The target is a bacterial winged helix-turn-helix transcriptional regulator.

Target sequence: MEDVRRLKAGIFQALAHPTRLAILELLGEGELPVGAILERLGIEQANASQHLSTLRARRVVSNRKEANQVFYSVRDPLLLEVLDIMRRYAKAHLEEDVALLQELKAEVGSRSSARRRALGGRRRRVIRTPARRAPAARGKT

Starting nanobody sequence: QLQLVESGGGLVQAGGSMRLSCAASKNIRYYQVGWHRQAPGKQRELVAKIISDLANYADSVKGRFTISRDNTKNTVYLQMNSLKVEDTAVYYCAAELLLMGKYYWGQGTQVTVSS

Backbone model:
């Protein structure tokens, strides 16, 4: 059990970076040469090499050489389901957090409006975060 | 553009077996592939799905149906055993790129189970 726990922790540590998650999302359609990863993420080679090395050290990705290019791929596509579950988990909690924040902003805005009426009535515009659309789960139910 | 072609459907006696195949036009290693079915007058429902070597089944088919894949042939199979009249439906192959939310559907193949 301890060895399995350490293995799981190492995999999660490899996933715990926004750039590494972005790399894995790109690889979700199949393998890519390093140059394509650099271009699509707009990151420098040294940065990408560090992240790819971290992912490869935990066997989250694998590589192969062909001619003068190095190609990376997700070692086991089962990881893509893990990332999709985490995406859905995060979305559900974000929607709750956004709803709570909007409720708190409306309450603060109401107090500010009441204070403004008492002091001469100026209103401020609340800046809103754009809603993000998430794909519906299909074929899972 | 991924294309899916189902085959193997037809008429089978209750209690019998049948194997469906779903041939993909390109590598499906990174897709979650599943079988759905639609009986007359009913909604389309998931039957089985597979990604990598992890399979999930609808309760109505557990123990009777087996989904498998052969990535070297870009093909997914549905082995259907102990078939019942209520398994009669058009069976559709579907493939999903999970992180992209893209779905591709086959044309379907009729399975008819006679009593």
């Amino acid at each position: 059990m301890e060895d399995v726990r350490r293995l799981k922790a190492g995999i999660f540590q490899a996933l715990a970076h926004p750039t590494r998650l972005a790399i894995l999302e790109l690889l979700g359609e199949g393998e890519l040469p390093v140059g394509a990863i650099l271009e699509r993420l707009g990151i420098e080679q040294a940065n990408a090499s560090q992240h790819l090395s971290t992912l490869r050290a935990r066997r989250v990705v694998s590589n192969r050489k062909e001619a003068n290019q190095v190609f990376y791929s997700v070692r086991d596509p089962l990881l893509l389901e893990v990332l999709d579950i985490m995406r859905r988990y995060a979305k559900a909690h974000l929607e709750e957090d956004v709803a709570l924040l909007q409720e708190l902003k409306a309450e603060v805005g109401s107090r500010s409006s009441a204070r403004r009426r008492a002091l001469g009535g100026r209103r401020r515009r609340v800046i809103r975060t754009p809603a993000r659309r998430a794909p519906a789960a299909r074929g899972k139910t | 553009q991924l294309q899916l072609v189902e085959s193997g459907g037809g008429l089978v006696q209750a209690g019998g077996s049948m194997r469906l195949s779903c041939a993909a036009s390109k590598n499906i290693r990174y897709y979650q592939v599943g079988w759905h079915r639609q009986a007359p007058g009913k909604q389309r429902e998931l039957v089985a799905k597979i990604i990598s070597d992890l399979a999930n089944y609808a309760d109505s088919v557990k123990g009777r149906f087996t989904i498998s894949r052969d990535n070297t042939k870009n093909t997914v199979y549905l082995q259907m055993n102990s078939l019942k009249v209520e398994d009669t439906a058009v069976y559709y192959c579907a493939a999903e790129l999970l992180l992209m939310g893209k779905y591709y559907w086959g044309q379907g193949t009729q399975v008819t189970v006679s009593s």

Every structure and binding outcome here comes from computation, not measurement.

## Round 1: Positions 52 and 98

What happens when the starting nanobody takes both S52M in CDR2 and L98F in CDR3?

Result: Predicted affinity falls sharply, so the start remains the running best. Binder S52 hydrogen-bonds to target D76 and touches L78, while binder L98 rests against target L80, E81 and D84. The variant cannot be placed reliably on the target. Either larger side chain might crowd its site, but their effects cannot be separated.

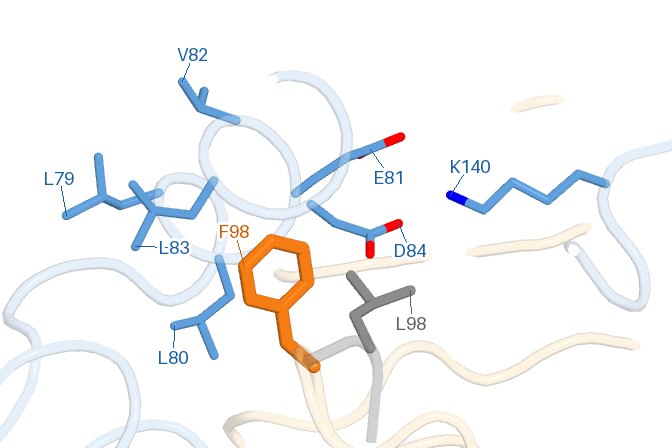
L98F is overlaid on the earlier pose, with the old side chain gray, the new one orange, and target residues including L80, E81 and D84 blue. Throughout, dashed lines are the polar contacts of just the one model drawn; the text counts only contacts that most of the models share.

## Round 2: Position 100

How does M100N, which puts a small polar amide in CDR3, affect the design?

Result: Predicted affinity is about the same, and the mutation is not kept. The methionine lies against target E29, and the asparagine hydrogen-bonds to that residue instead. The two contacts appear to be of similar value.

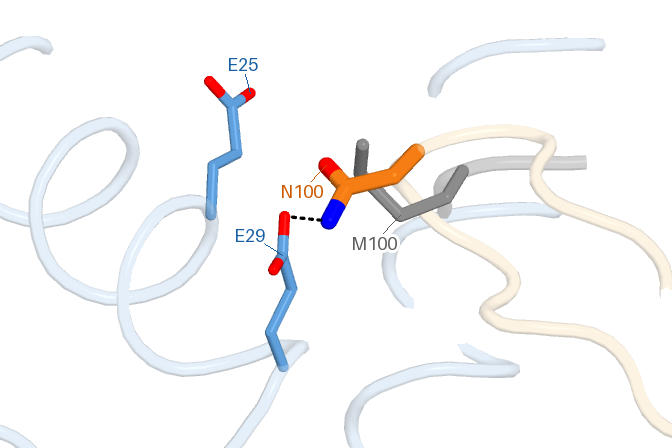
M100N is shown with target E25 and E29.

## Round 3: Position 98

What does a positive charge in CDR3 do when it arrives as L98R?

Result: The variant is a poorer predicted binder and is dropped. The leucine contacts target L80, E81 and D84. Arginine might seem to suit the two acids, but no dependable binding geometry emerges. The leucine's compact, nonpolar fit may matter more than charge pairing here.

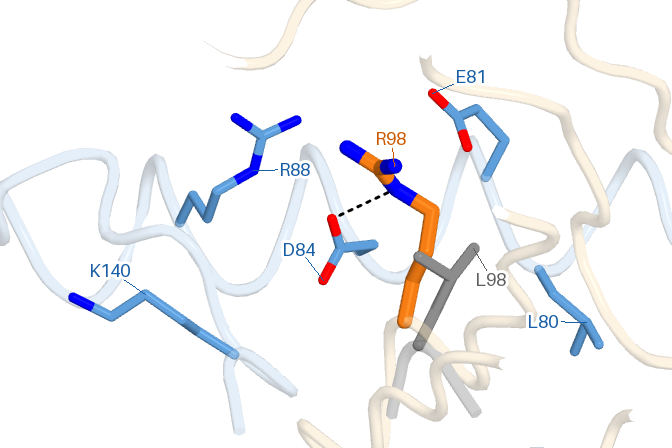
L98R appears with target L80, E81, D84 and R88.

## Round 4: Position 99

One step along CDR3, what follows from the short acid of L99D?

Result: The predicted effect is strongly negative, and L99 stays. This leucine sits against E25, L83 and D84 on the target's helices. The variant's pose is uncertain, but aspartate would plausibly give up nonpolar contact with L83 and bring a negative charge near two others.

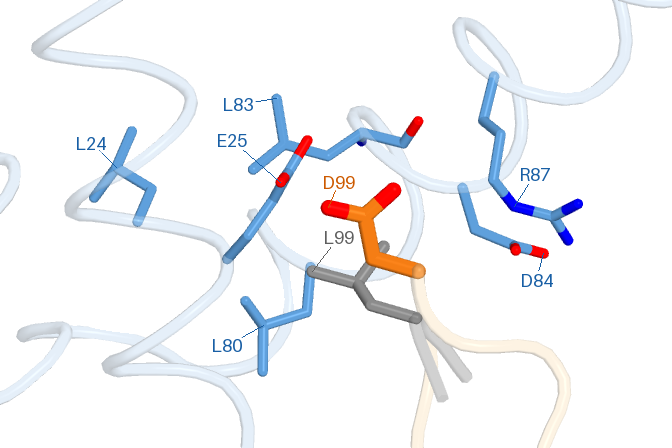
L99D is drawn among target residues including E25, L83 and D84.

## Round 5: Positions 29 and 103

How does the nanobody fare with R29N in CDR1 and Y103I in CDR3 together?

Result: Predicted affinity decreases, and neither mutation is kept. Binder R29 hydrogen-bonds to the backbone of target V74 and R75 and leans on P77, whereas binder Y103 has no persistent target contact. Asparagine may be too short to reach that backbone, but the variant has no trustworthy pose and Y103I could also contribute.

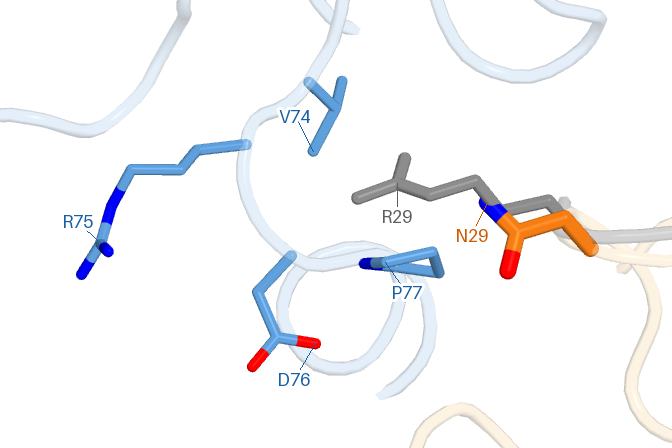
R29N is shown beside target V74, R75, D76 and P77.

## Round 6: Position 99

What if CDR3 carries a polar ring, through L99H?

Result: The mutation is predicted to impair binding severely, leaving the running best unchanged. It is unclear how this variant would sit on the target. A flat, polar histidine probably substitutes poorly for leucine against target L83 and the carbon portions of E25 and D84.

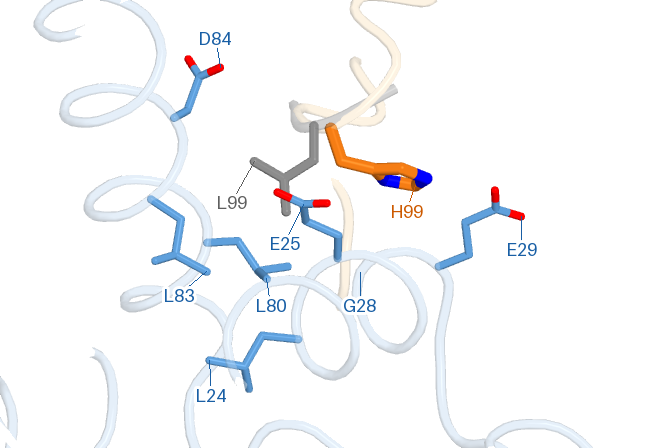
L99H is laid onto the earlier pose, with target E25, L83 and D84 in view.

## Round 7: Position 51

Does I51L, an exchange of isomers in CDR2, make a difference?

Result: Predicted affinity falls, so I51 is retained. The isoleucine touches target P77 and E81, and the leucine variant's contacts cannot be assigned with confidence. Since the two side chains are alike in size and hydrophobicity, the position of the branch seems to matter.

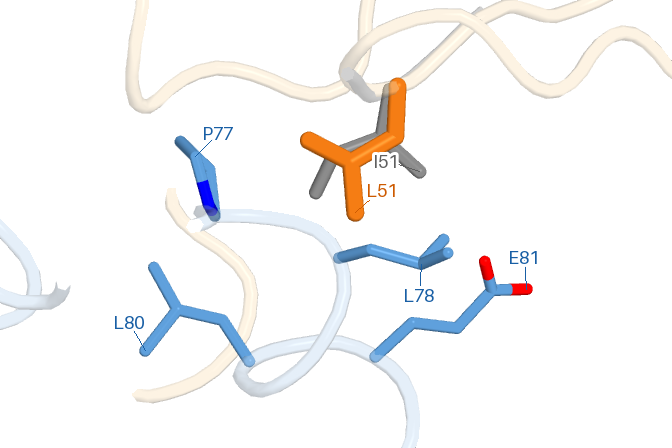
I51L appears with target P77, L78, L80 and E81.

## Round 8: Position 51

How does an aromatic side chain, I51Y, behave at the same CDR2 site?

Result: This variant is a much poorer predicted binder and is set aside. The modelling gives no convincing arrangement for it. Tyrosine may be too bulky for the space that isoleucine fills beside target P77 and E81.

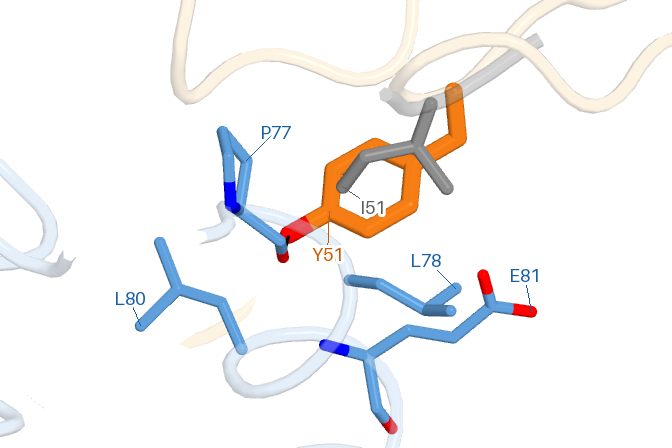
I51Y is drawn with target P77, L78, L80 and E81.

## Round 9: Positions 30 and 53

What comes of pairing Y30N in CDR1 with D53S in CDR2?

Result: Predicted affinity rises, and both mutations enter the running best. Binder Y30 lies across target E29, G30, P77 and L80. The smaller N30 keeps the L80 contact and hydrogen-bonds to the backbone of target L27. The nanobody also repositions, and its I51 now reaches target L78. Binder position 53 has no lasting target contact before or after.

The new hydrogen bond is a plausible cause, but removing a negative charge from a binder facing an acidic surface could help too. Neither mutation can be credited alone.

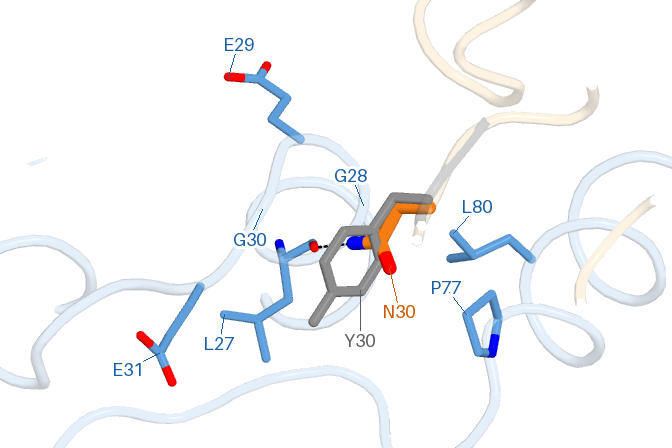
Y30N is shown with target residues including L27, E29, G30, P77 and L80.

## Round 10: Position 97

What is the effect of moving a side-chain branch in CDR3 with L97I?

Result: Predicted binding is essentially unchanged, and the running best keeps L97. Both side chains rest on target E29, suggesting that this contact is not very sensitive to branching. In the variant, binder E96 also comes near target D84, a fellow negative charge.

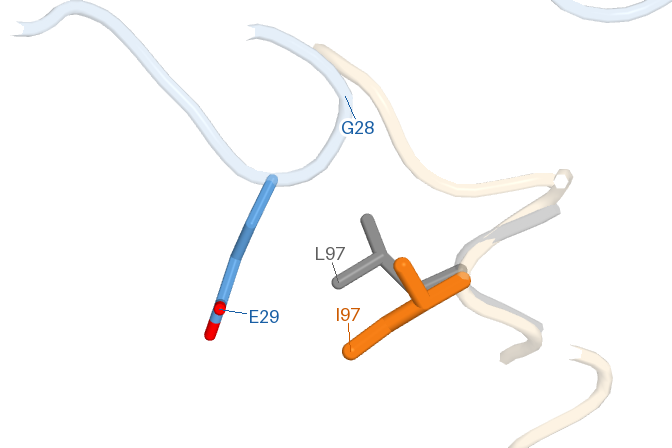
L97I appears beside target G28 and E29.

## Round 11: Position 51

How does CDR2 respond to the polar amide of I51N?

Result: Predicted affinity decreases greatly, and the mutation is discarded. In the running best, I51 nestles against target P77 and L78, both nonpolar. The variant has no reliable pose, but asparagine is likely a poor partner for them. Together with I51L and I51Y, this suggests a need for both isoleucine's shape and its hydrophobicity.

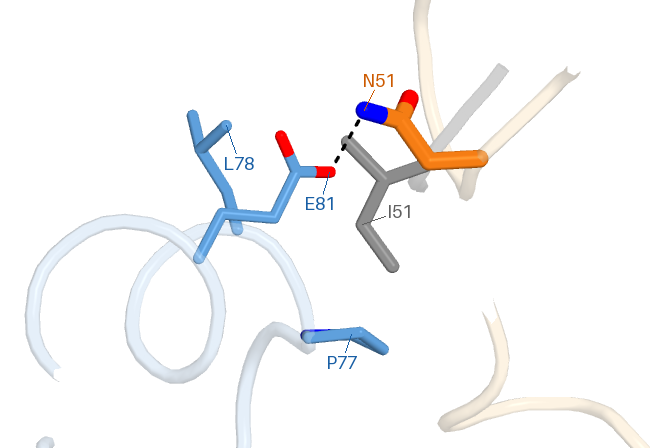
I51N is drawn with target P77, L78 and E81.

## Round 12: Position 99

What happens when L99K places a long, positive side chain in CDR3?

Result: The variant is a far poorer predicted binder, so the running best stands. Leucine contacts target E25, L83 and D84, but lysine keeps only E25, touching it and hydrogen-bonding to its backbone. The nanobody moves, and its L98 loses target L80. The added hydrogen bond apparently cannot repay the lost nonpolar contacts.

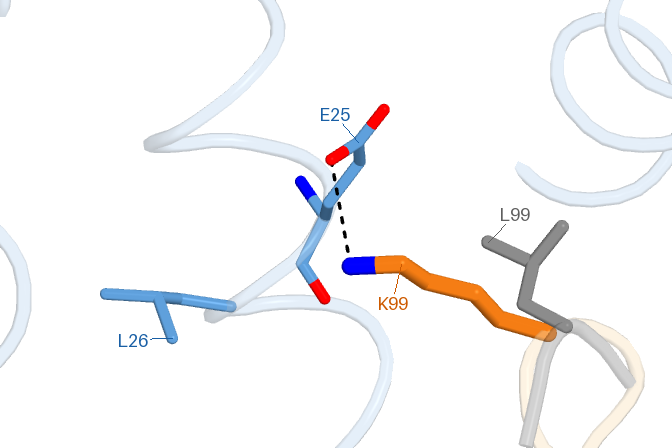
L99K is shown near target E25 and L26, with the old binder laid onto the new pose.

## Round 13: Position 99

And what about the opposite charge at this CDR3 site, L99E?

Result: The predicted effect is negative, and leucine stays. Glutamate preserves the contacts with target E25, L83 and D84, and its backbone hydrogen-bonds to D84. However, its charge sits close to target E25, binder E96 approaches target D84, and binder M100 loses target E29.

Repulsion may contribute, while the preserved contacts may explain why the loss is less severe than with lysine. All four replacements point to a preference for a nonpolar side chain here.

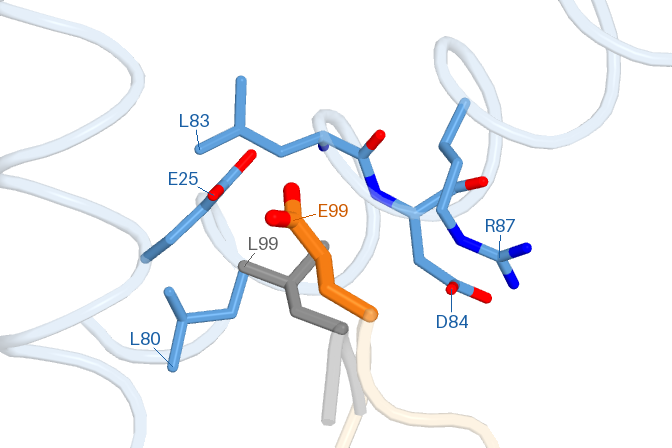
L99E appears with target E25, L80, L83, D84 and R87.

## Round 14: Position 52

What does S52E, a longer and acidic side chain in CDR2, do to the design?

Result: Predicted affinity falls steeply, and S52 remains. The serine hydrogen-bonds to target D76 and fits against L78. Where the variant would sit is unresolved, but glutamate lacks the hydroxyl donor, needs more room and would probably repel D76.

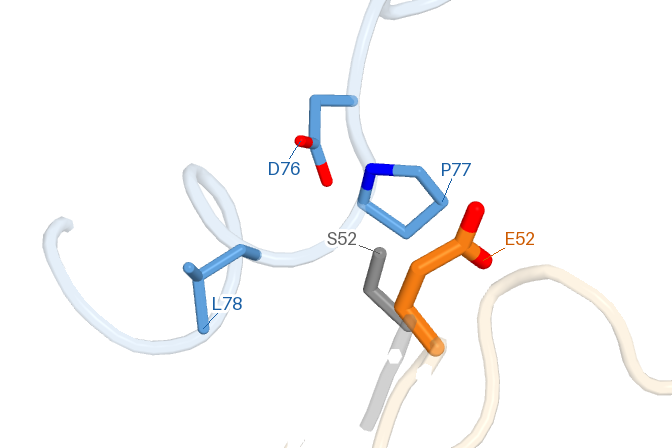
S52E is drawn beside target D76, P77 and L78.

## Round 15: Position 32

Does trimming a CDR1 side chain with Q32A change anything?

Result: The mutation is predicted to impair binding and is not carried forward. Glutamine only grazes target E81, and alanine makes no consistent contact. Elsewhere, binder I51 loses target P77, binder L99 gains target L80, and binder E96 nears target D84. The cost may therefore be indirect, arising from how the neighboring loops settle.

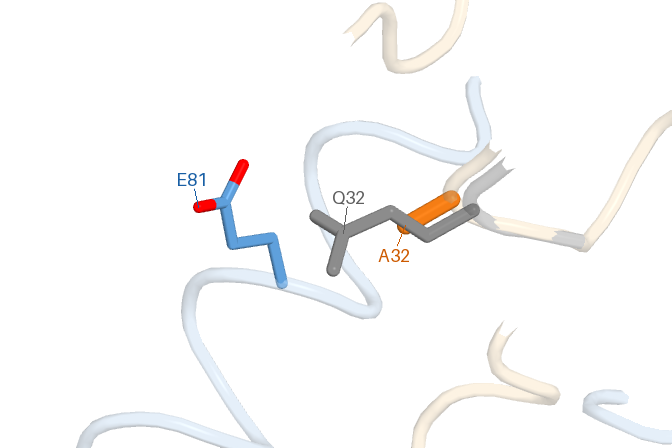
Q32A is shown with target E81.

## Round 16: Position 100

How does the nanobody fare when M100K adds a positive charge to CDR3?

Result: The variant is a better predicted binder and becomes the running best. The contacts do not explain this. Methionine touches target E29, lysine has no stable partner, and binder E96 moves close to the like-charged target D84. Longer-range attraction to the acidic surface is one possibility, consistent with the uncharged M100N making little difference.

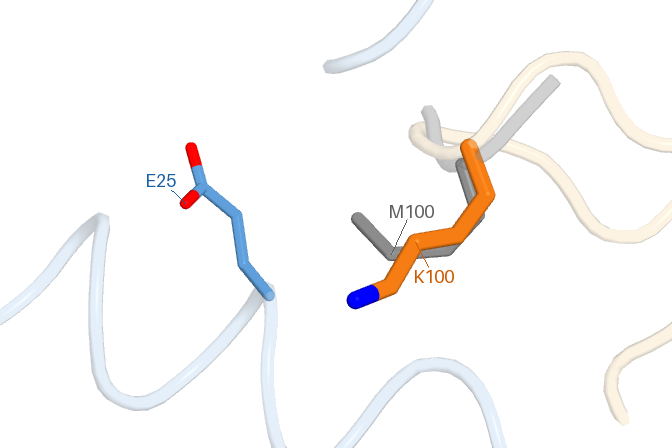
M100K appears with target E25, with the old binder overlaid on the new pose.

## Round 17: Position 32

What follows when Q32K replaces an amide with an amine in CDR1?

Result: Predicted affinity increases, and the mutation joins the running best. Where glutamine just brushes target E81, lysine lies against it and forms a salt bridge. The pose adjusts, and binder L54 leaves target L78. The charge pair probably outweighs that loss, and the contrast with Q32A suggests that this site benefits from a side chain able to reach E81.

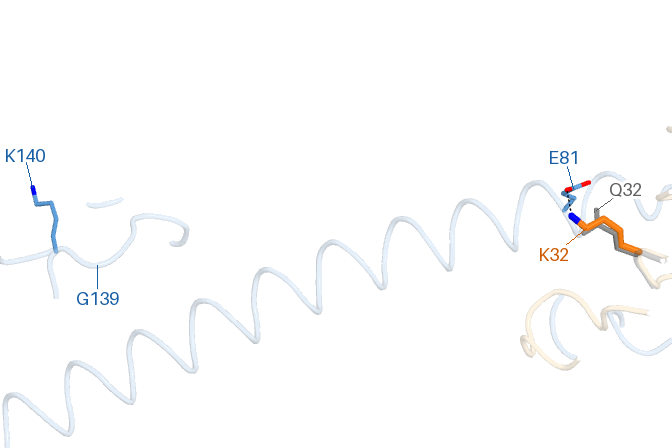
Q32K is drawn with target E81, G139 and K140.

## What the predictions favor

The best design overall carries Y30N, Q32K, D53S and M100K. It is a far better predicted binder than the start, and its interface is modelled with confidence.

Final sequence: QLQLVESGGGLVQAGGSMRLSCAASKNIRNYKVGWHRQAPGKQRELVAKIISSLANYADSVKGRFTISRDNTKNTVYLQMNSLKVEDTAVYYCAAELLLKGKYYWGQGTQVTVSS

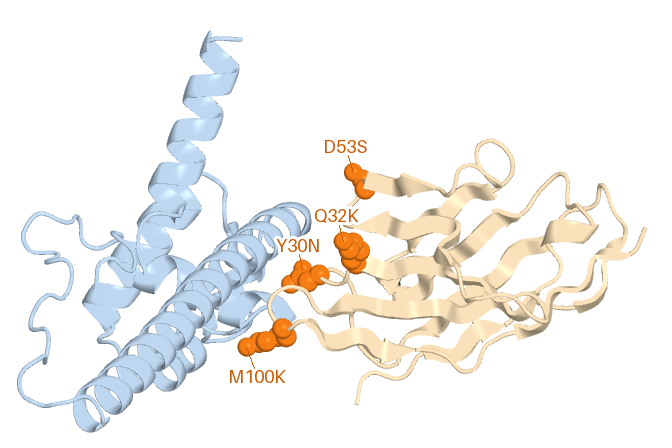
The final complex is shown with the target pale blue, the binder pale orange, and the side chains that differ from the start as orange spheres.

The target offers a nonpolar patch made of P77, L78, L80 and L83, bordered by the acids E25, E29, D76, E81 and D84. On the patch, the predictions favor aliphatic binder side chains: I51 against target P77 and L78, L98 against target L80, and L99 against target L83.

Around it, they favor well-placed polar groups. Binder R29 reaches the backbone of target V74 and R75, binder N30 bonds to the backbone of target L27, the small hydroxyl of binder S52 meets target D76, and binder K32 pairs with target E81. The evidence for R29 and N30 is less direct, because each position changes only alongside another. Binder positions 97 and 100 are more tolerant, with leucine or isoleucine serving at 97 and lysine preferred at 100.

The predictions argue against reshaping binder I51, putting a long acid at 52, or trading the leucines at 98 and 99 for charged side chains, even positive ones. Positive charge is favored at 32 and 100, where it can complement the target's acids while leaving those leucines in place.